Biochemist: The target is DNA-directed RNA polymerase subunit beta from Nocardia fluminea.

Target sequence: MTGRITMRAGLVGAVMMPIELAHRVRTTLDVRGVAPLPIIGHPRATMWTFLVRGDIVPVGDPAEVARLWAARVVVIRDGDIALPSPAPDPLMIRTWISPAISAFRPSGSVVLECARQCLAGQPRR

Starting minibinder: MTIEEKARKLFDIYSRIWVYKIQGDDKEDPEGKKELAKALKKLKKTPVPKSILKTFQKYFHDLIKEEQ

Co-folded model of the target and the binder:
Amino acid sequence: MTGRITMRAGLVGAVMMPIELAHRVRTTLDVRGVAPLPIIGHPRATMWTFLVRGDIVPVGDPAEVARLWAARVVVIRDGDIALPSPAPDPLMIRTWISPAISAFRPSGSVVLECARQCLAGQPRR
Amino acid sequence: MTIEEKARKLFDIYSRIWVYKIQGDDKEDPEGKKELAKALKKLKKTPVPKSILKTFQKYFHDLIKEEQ
């Protein structure tokens, strides 16, 4: 019944993170004037996915990759990003937290760096 | 293929499997899951020096646990 809708990552990518971290990132970016932030929610996984510009370069430091993974921060640079269907989804697999109402996408590098700062609690210098 | 490139590819494939679970794709796109499983199987058959495998296991333990 519910049709599956996907987009191929490339020009648009994604940053996934747990809801608690995602809320802090959304609030921080909103204060900084980075908007709109298109966000997909995954209620059963307690994760949000930020749709971003595909400008994130691969992280070279394996220890940094491991820290992001331990925090459940995942970057999608290729492959399929699943989008909420306009049809009802009684399983609540995917829903819009903040719909993509325009072509604008925040920089993926900016979103990822914001997430790192929230995890570390450290000020930027 | 270099040893570090193989370790990176293993991480990428395991991360994609994790994404499939989060997005619910494992229930809605079994063909995509099969493609990732085939790529992982191929990559596991390629020899990897123990030092690289140990580093991979140390930093990506949760991903590897899903394949058990």

Structural biologist: All the structures and outcomes we discuss are computed predictions, not laboratory measurements.

Biochemist: What do Tyr59Lys and Asp62Pro do in the binder's third helix?

Structural biologist: The starting design has no reliable placement, so neither original residue has known partners. Predicted binding is essentially unchanged. The variant is just as poorly placed, and the start remains the baseline.

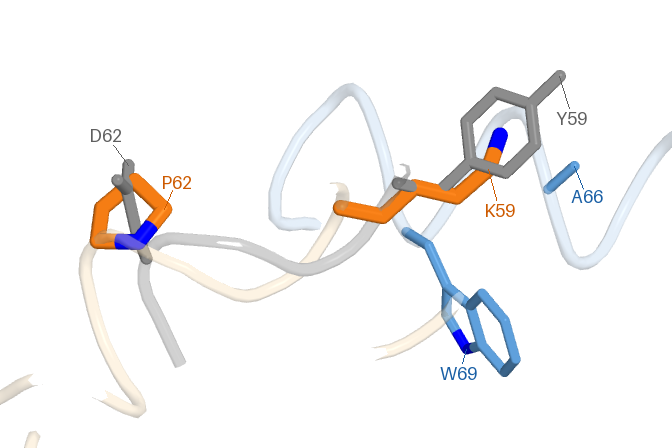
Tyr59Lys and Asp62Pro near target Ala66 and Trp69, with the old binder overlaid on the new pose, old side chains gray, new ones orange and target residues blue. Here and below, any dashes link polar atoms that lie close in one sampled model; the description keeps to bonds found in a majority of the models.

Biochemist: What about Lys27Glu in a loop, with Tyr59Trp and Leu63Phe in the third helix?

Structural biologist: Again, there are no dependable contacts beforehand. Predicted binding stays about level. The charge reversal and added aromatic bulk yield no convincing pose, so neither is kept.

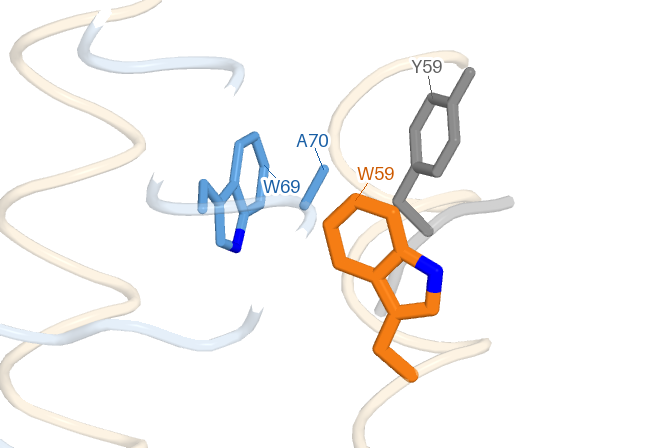
Tyr59Trp near target Trp69 and Ala70, with the old binder overlaid on the new pose.

Biochemist: And Arg8Glu and Ser15Asn in the first helix, with Tyr59Glu?

Structural biologist: None of these positions has an established partner. The trio is predicted to boost binding greatly and becomes the baseline. Glu8 rests on target Pro58 and Gly60, while Glu59 makes no lasting contact. Asn15 lies against target Val74 and Val75 and hydrogen-bonds to the latter's backbone. Its amide may anchor the helix to that strand, though no substitution is tested alone.

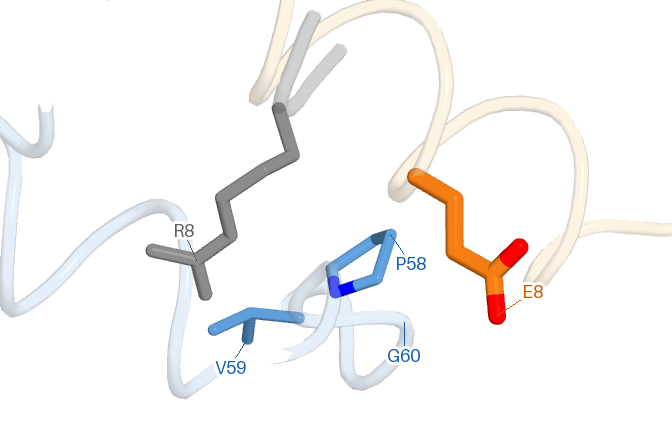
Arg8Glu beside target Pro58, Val59 and Gly60, with the old binder overlaid on the new pose.

Biochemist: How does Phe11Ile fare with Glu31Tyr in the second helix?

Structural biologist: Phe11 sits against target Val59, Val65 and Val75, whereas Glu31 has no regular partner. Predicted binding is sharply reduced, and no credible pose survives. Isoleucine may be unable to fill the ring's hydrophobic site.

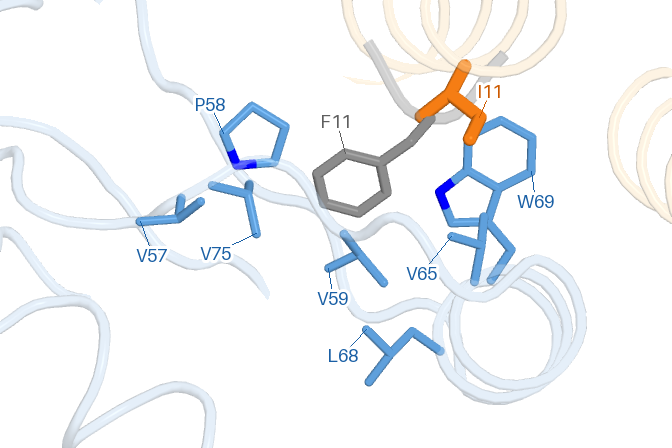
Phe11Ile among target Val59, Val65, Leu68 and Val75.

Biochemist: What happens with Glu8Leu, Asn15Gln and Glu28Val?

Structural biologist: Glu8 meets target Pro58 and Gly60, Asn15 holds the Val74–Val75 strand, and loop residue Glu28 grazes target Leu91. This variant underperforms in silico. The binder shifts, taking Leu8 to target Gly60, Pro62 and Val65, while Val28 only brushes the target. Gln15 keeps the hydrogen bond but loses the packing on Val75, so its extra length may displace the helix.

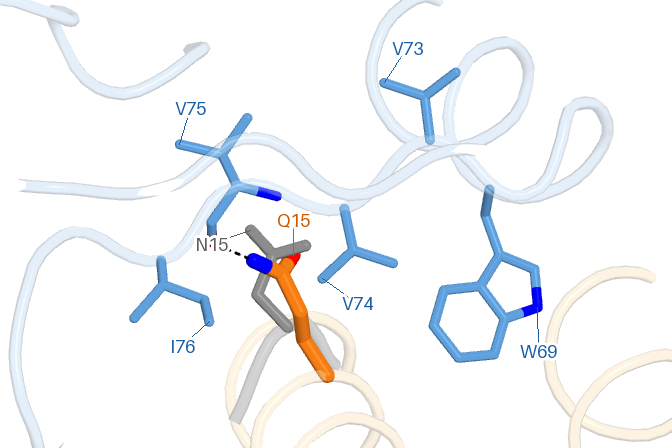
Asn15Gln beside target Val74 and Val75.

Biochemist: Next, Glu4His, Phe11Val and Ile52Ser?

Structural biologist: Glu4 touches target Gly60, Phe11 occupies its valine cluster, and loop residue Ile52 contacts target Pro62, Val65 and Trp69. The set is predicted to destabilize the complex. The pose moves, His4 and Ser52 disengage, and Val11 reaches only Val65. Lost hydrophobic packing is a likely cause.

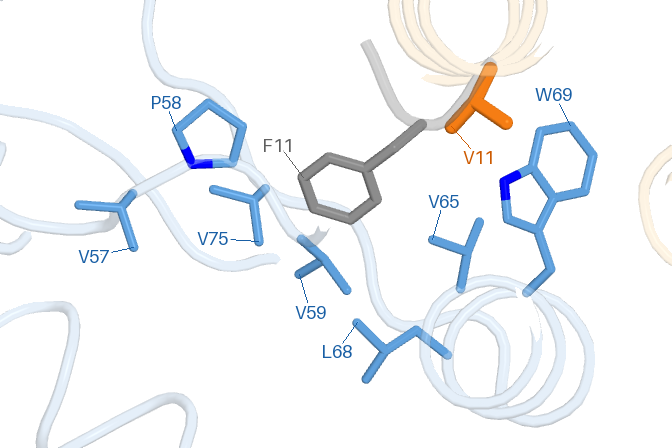
Phe11Val among target Val59, Val65 and Val75.

Biochemist: What of Asp12Ser with Trp18Arg?

Structural biologist: Asp12 forms a salt bridge with target Arg77, and Trp18 leans on target Val74. Predicted binding is reduced. In a shifted pose, Arg18 contacts target Trp69, Arg72 and Val74 and hydrogen-bonds to Trp69's backbone. Ser12 finds no partner, and the missing salt bridge may outweigh those gains.

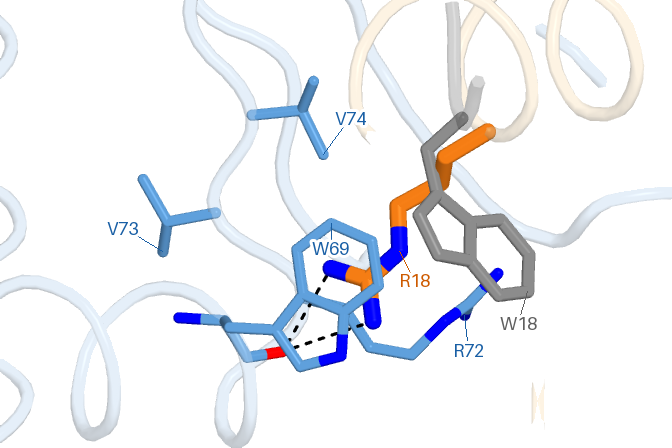
Trp18Arg near target Trp69, Arg72 and Val74.

Biochemist: And Ile3Val, Phe11Asn and Asn15Phe together?

Structural biologist: Ile3 touches target Pro62, Phe11 fills the valine cluster, and Asn15 bonds to target Val75. They are predicted to diminish binding severely, leaving no trustworthy pose. The swap probably puts a polar group in a greasy site and a ring where a hydrogen bond is needed.

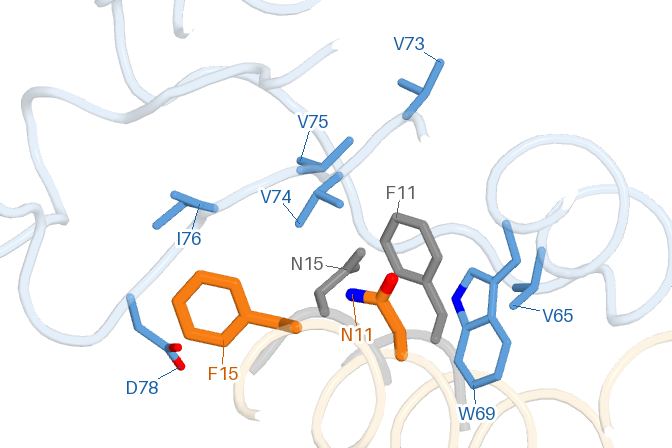
Asn15Phe and Phe11Asn near target Val65, Val74 and Val75.

Biochemist: How about Tyr14Ile, Ile22Leu and Phe60Trp?

Structural biologist: Tyr14 and Phe60 both contact target Trp69, while Ile22 nestles among target Met16, His42, Met47 and Val74. In silico, the combination underperforms. Trp69 stays in contact with both replacements, but Leu22 retains only Met16, and binder Gln23 loses its hydrogen bond to target Ala82. Leucine's branching may suit this site poorly.

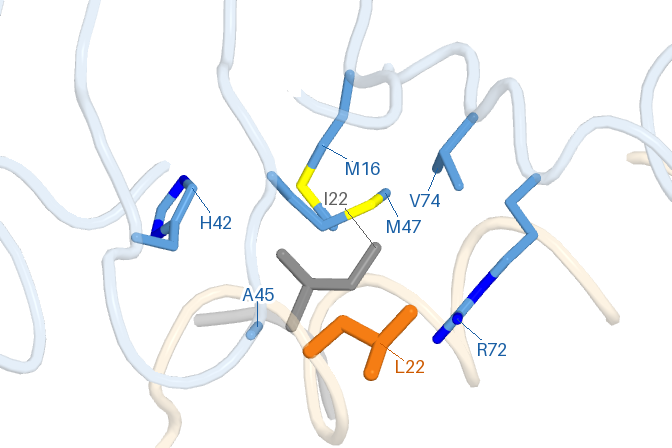
Ile22Leu near target Met16, His42, Met47 and Val74.

Biochemist: What if Trp18Arg comes with Phe56Ile?

Structural biologist: Trp18 rests on target Val74, and Phe56, in the third helix, covers target Ala66, Trp69 and Ala70. The pair is predicted to diminish binding. Arg18 again bonds to Trp69's backbone, close to the like charge of target Arg72. Ile56 loses touch with the target, so removing that ring may be the greater cost.

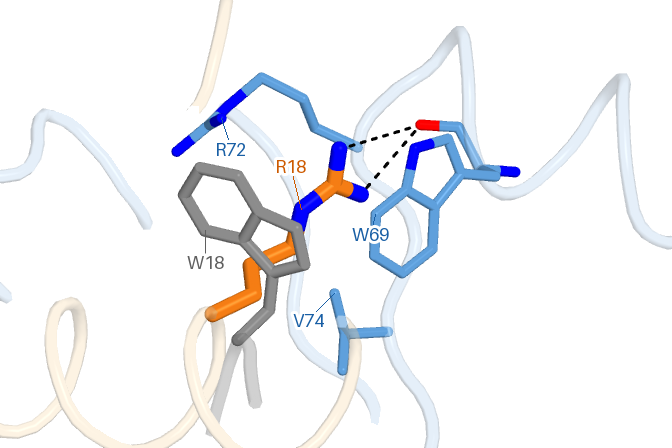
Trp18Arg beside target Trp69, Arg72 and Val74.

Biochemist: And Trp18Arg with Ile22Val and Gln23Tyr?

Structural biologist: Trp18 and Ile22 have the partners just described, and Gln23 makes hydrogen bonds with target Ala82 and Arg94. Predicted binding is improved, giving a new baseline. Arg18 lies along target Arg72 and Val74, and Val22 meets target Met16, His42, Ala45 and Met47. Tyr23 keeps the bond to Ala82's backbone and adds packing on target His42 and Ile81. That broader surface may help, but the credit cannot be divided.

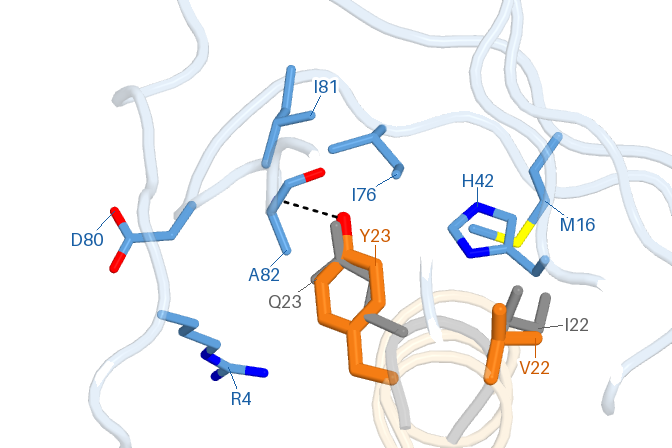
Gln23Tyr and Ile22Val near target Met16, His42, Ile81 and Ala82.

Biochemist: What comes of Glu8Lys, Phe11Tyr and Ile52Leu?

Structural biologist: Glu8 touches target Pro58, Phe11 contacts the valines and target Leu68, and Ile52 meets target Pro62 and Ala63. Together they are predicted to destabilize the complex. Lys8 spreads over target Pro58, Val59 and Gly60, and Tyr11 bonds to target Val73's backbone but loses Val75. Leu52 trades its partners for target Ala66. These contacts single out no culprit.

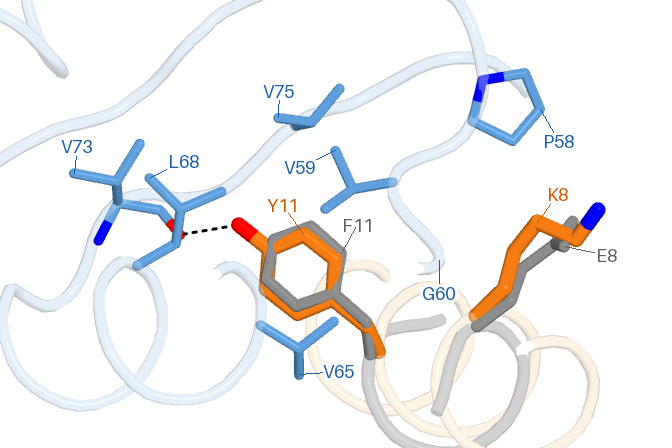
Phe11Tyr and Glu8Lys near target Pro58, Val59, Val65 and Val73.

Biochemist: What about leucines throughout, with Glu4Leu, Glu8Leu and Ile52Leu?

Structural biologist: The glutamates touch target Gly60 and Pro58 respectively, and Ile52 meets Pro62 and Ala63. This design underperforms by a wide margin in silico. Leu4 moves to target Pro62, Leu8 moves to Gly60, and Leu52 comes away. Phe11 also loses target Val59, suggesting that the helix is seated less well.

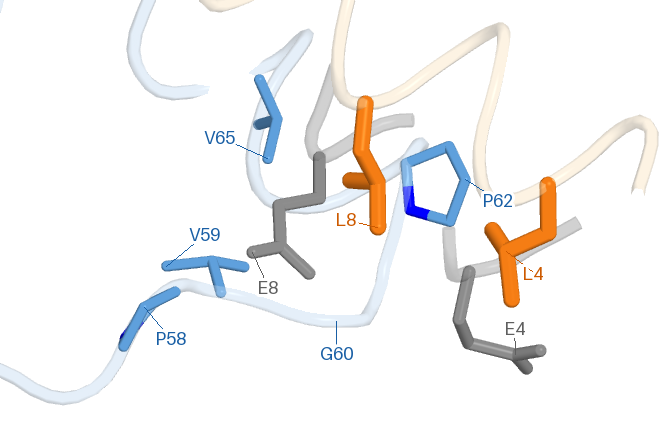
Glu8Leu and Glu4Leu near target Pro58, Gly60 and Pro62.

Biochemist: And Phe11Tyr with Ile3Ala?

Structural biologist: Phe11 contacts target Val59, Val65, Leu68 and Val75, and Ile3 rests on target Pro62. The pair outperforms in silico and becomes the baseline. Ala3 only skims Pro62, while Tyr11 keeps all the ring's partners and hydrogen-bonds to target Val73's backbone. That bond plausibly helps, although it also forms in the earlier Tyr11 variant, so the accompanying substitutions matter.

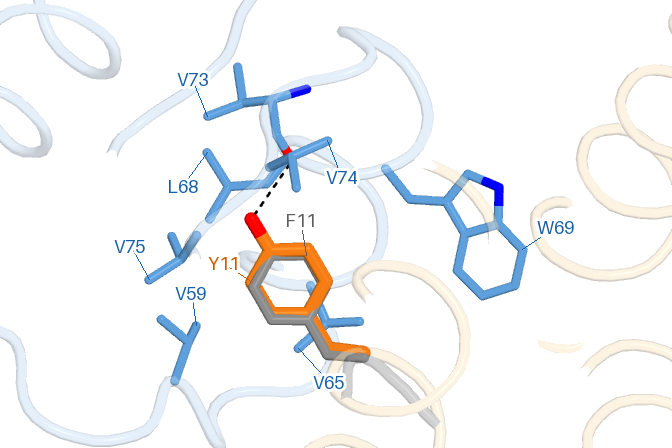
Phe11Tyr among target Val59, Val65, Leu68, Val73 and Val75.

Biochemist: What do Tyr14Glu, Val19Ile and Leu43Tyr do?

Structural biologist: Tyr14 stacks against target Trp69 and bonds to its backbone, Val19 touches target Ile76, and Leu43, in the second helix, also meets Trp69. Predicted binding is drastically reduced, with no reliable pose. Added charge and bulk around Trp69 may disrupt its hydrophobic surroundings.

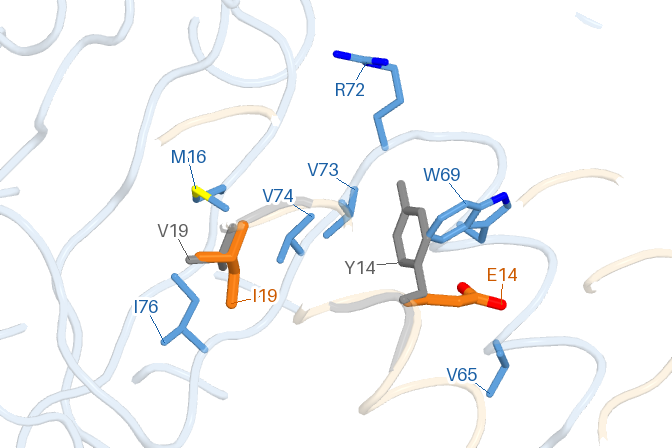
Val19Ile and Tyr14Glu near target Trp69, Val74 and Ile76.

Biochemist: How do Glu28Ala, Asp29Tyr and Glu59Thr fare?

Structural biologist: In the loop, Glu28 touches target Thr2 and bonds to target Gly3's backbone, while Asp29 forms a salt bridge with target Arg4. Glu59 now lies on target Trp69 and Ala70. The set is predicted to destabilize the complex greatly. Ala28's backbone bonds to Arg4 and Tyr29 leans on it, but the salt bridge is gone, and Thr59 keeps only Trp69. Losing charge complementarity probably contributes.

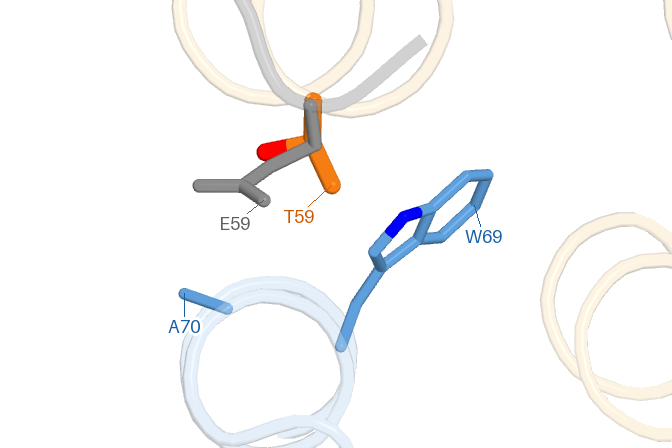
Glu59Thr beside target Trp69 and Ala70.

Biochemist: And Ile52Val with Glu67Ile?

Structural biologist: Ile52 contacts target Pro62 and Ala66, while Glu67, in the third helix, has no steady partner. The pair is predicted to diminish binding sharply. Neither replacement engages the target, and Arg18 loses target Met47. Valine may be too short, though that hardly explains so large a drop.

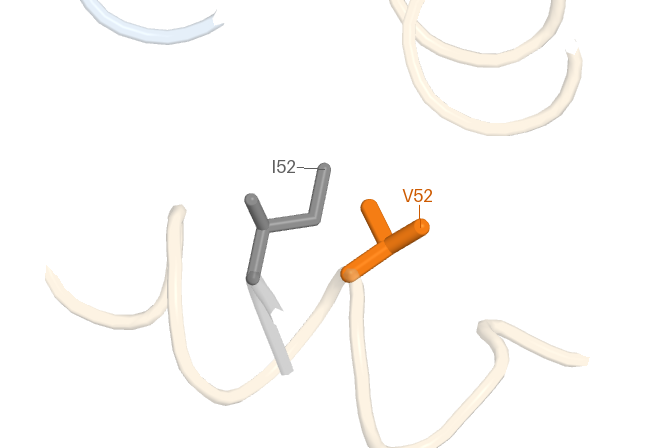
Ile52Val, with the old binder overlaid on the new pose.

Biochemist: Which design is best overall?

Structural biologist: The baseline carrying Ile3Ala, Arg8Glu, Phe11Tyr, Ser15Asn, Trp18Arg, Ile22Val, Gln23Tyr and Tyr59Glu. It far outperforms the start in silico, with a confidently predicted interface.

Its sequence: MTAEEKAEKLYDIYNRIRVYKVYGDDKEDPEGKKELAKALKKLKKTPVPKSILKTFQKEFHDLIKEEQ

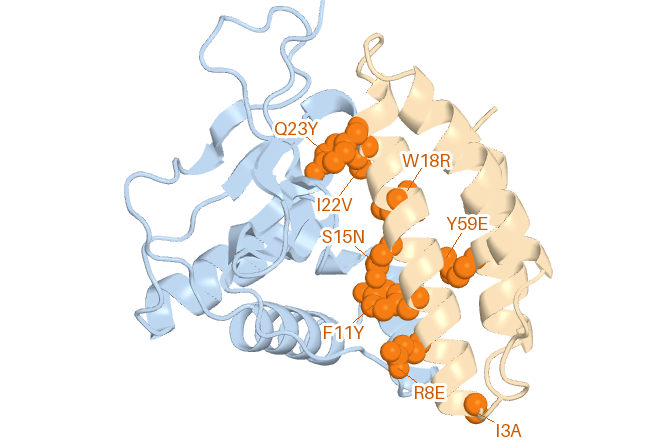
The final complex, with the target pale blue, the binder pale orange and side chains that differ from the start as orange spheres.

Biochemist: So what does this target want from a binder?

Structural biologist: The predictions favor a first helix that combines hydrophobic packing with hydrogen bonds to the target's backbone. That means an aromatic ring at binder position 11, with tyrosine able to reach target Val73, and asparagine at 15 for target Val75. A compact valine at 22 suits the Met16–His42 site, beside Tyr23 on target Ala82. Binder Tyr14, Leu43 and Phe56 surround target Trp69, and Ile52 covers target Pro62 and Ala66. Acidic residues complement the target's arginines, with Asp12 facing Arg77, Asp26 facing Arg4 and Arg94, and Asp29 facing Arg4.

They disfavor non-aromatic residues at 11, larger ones at 15, replacing Ile52 or the glutamates at 4 and 8, losing rings around Trp69, and removing salt bridges. Since every trial combines substitutions, each of these preferences remains an inference.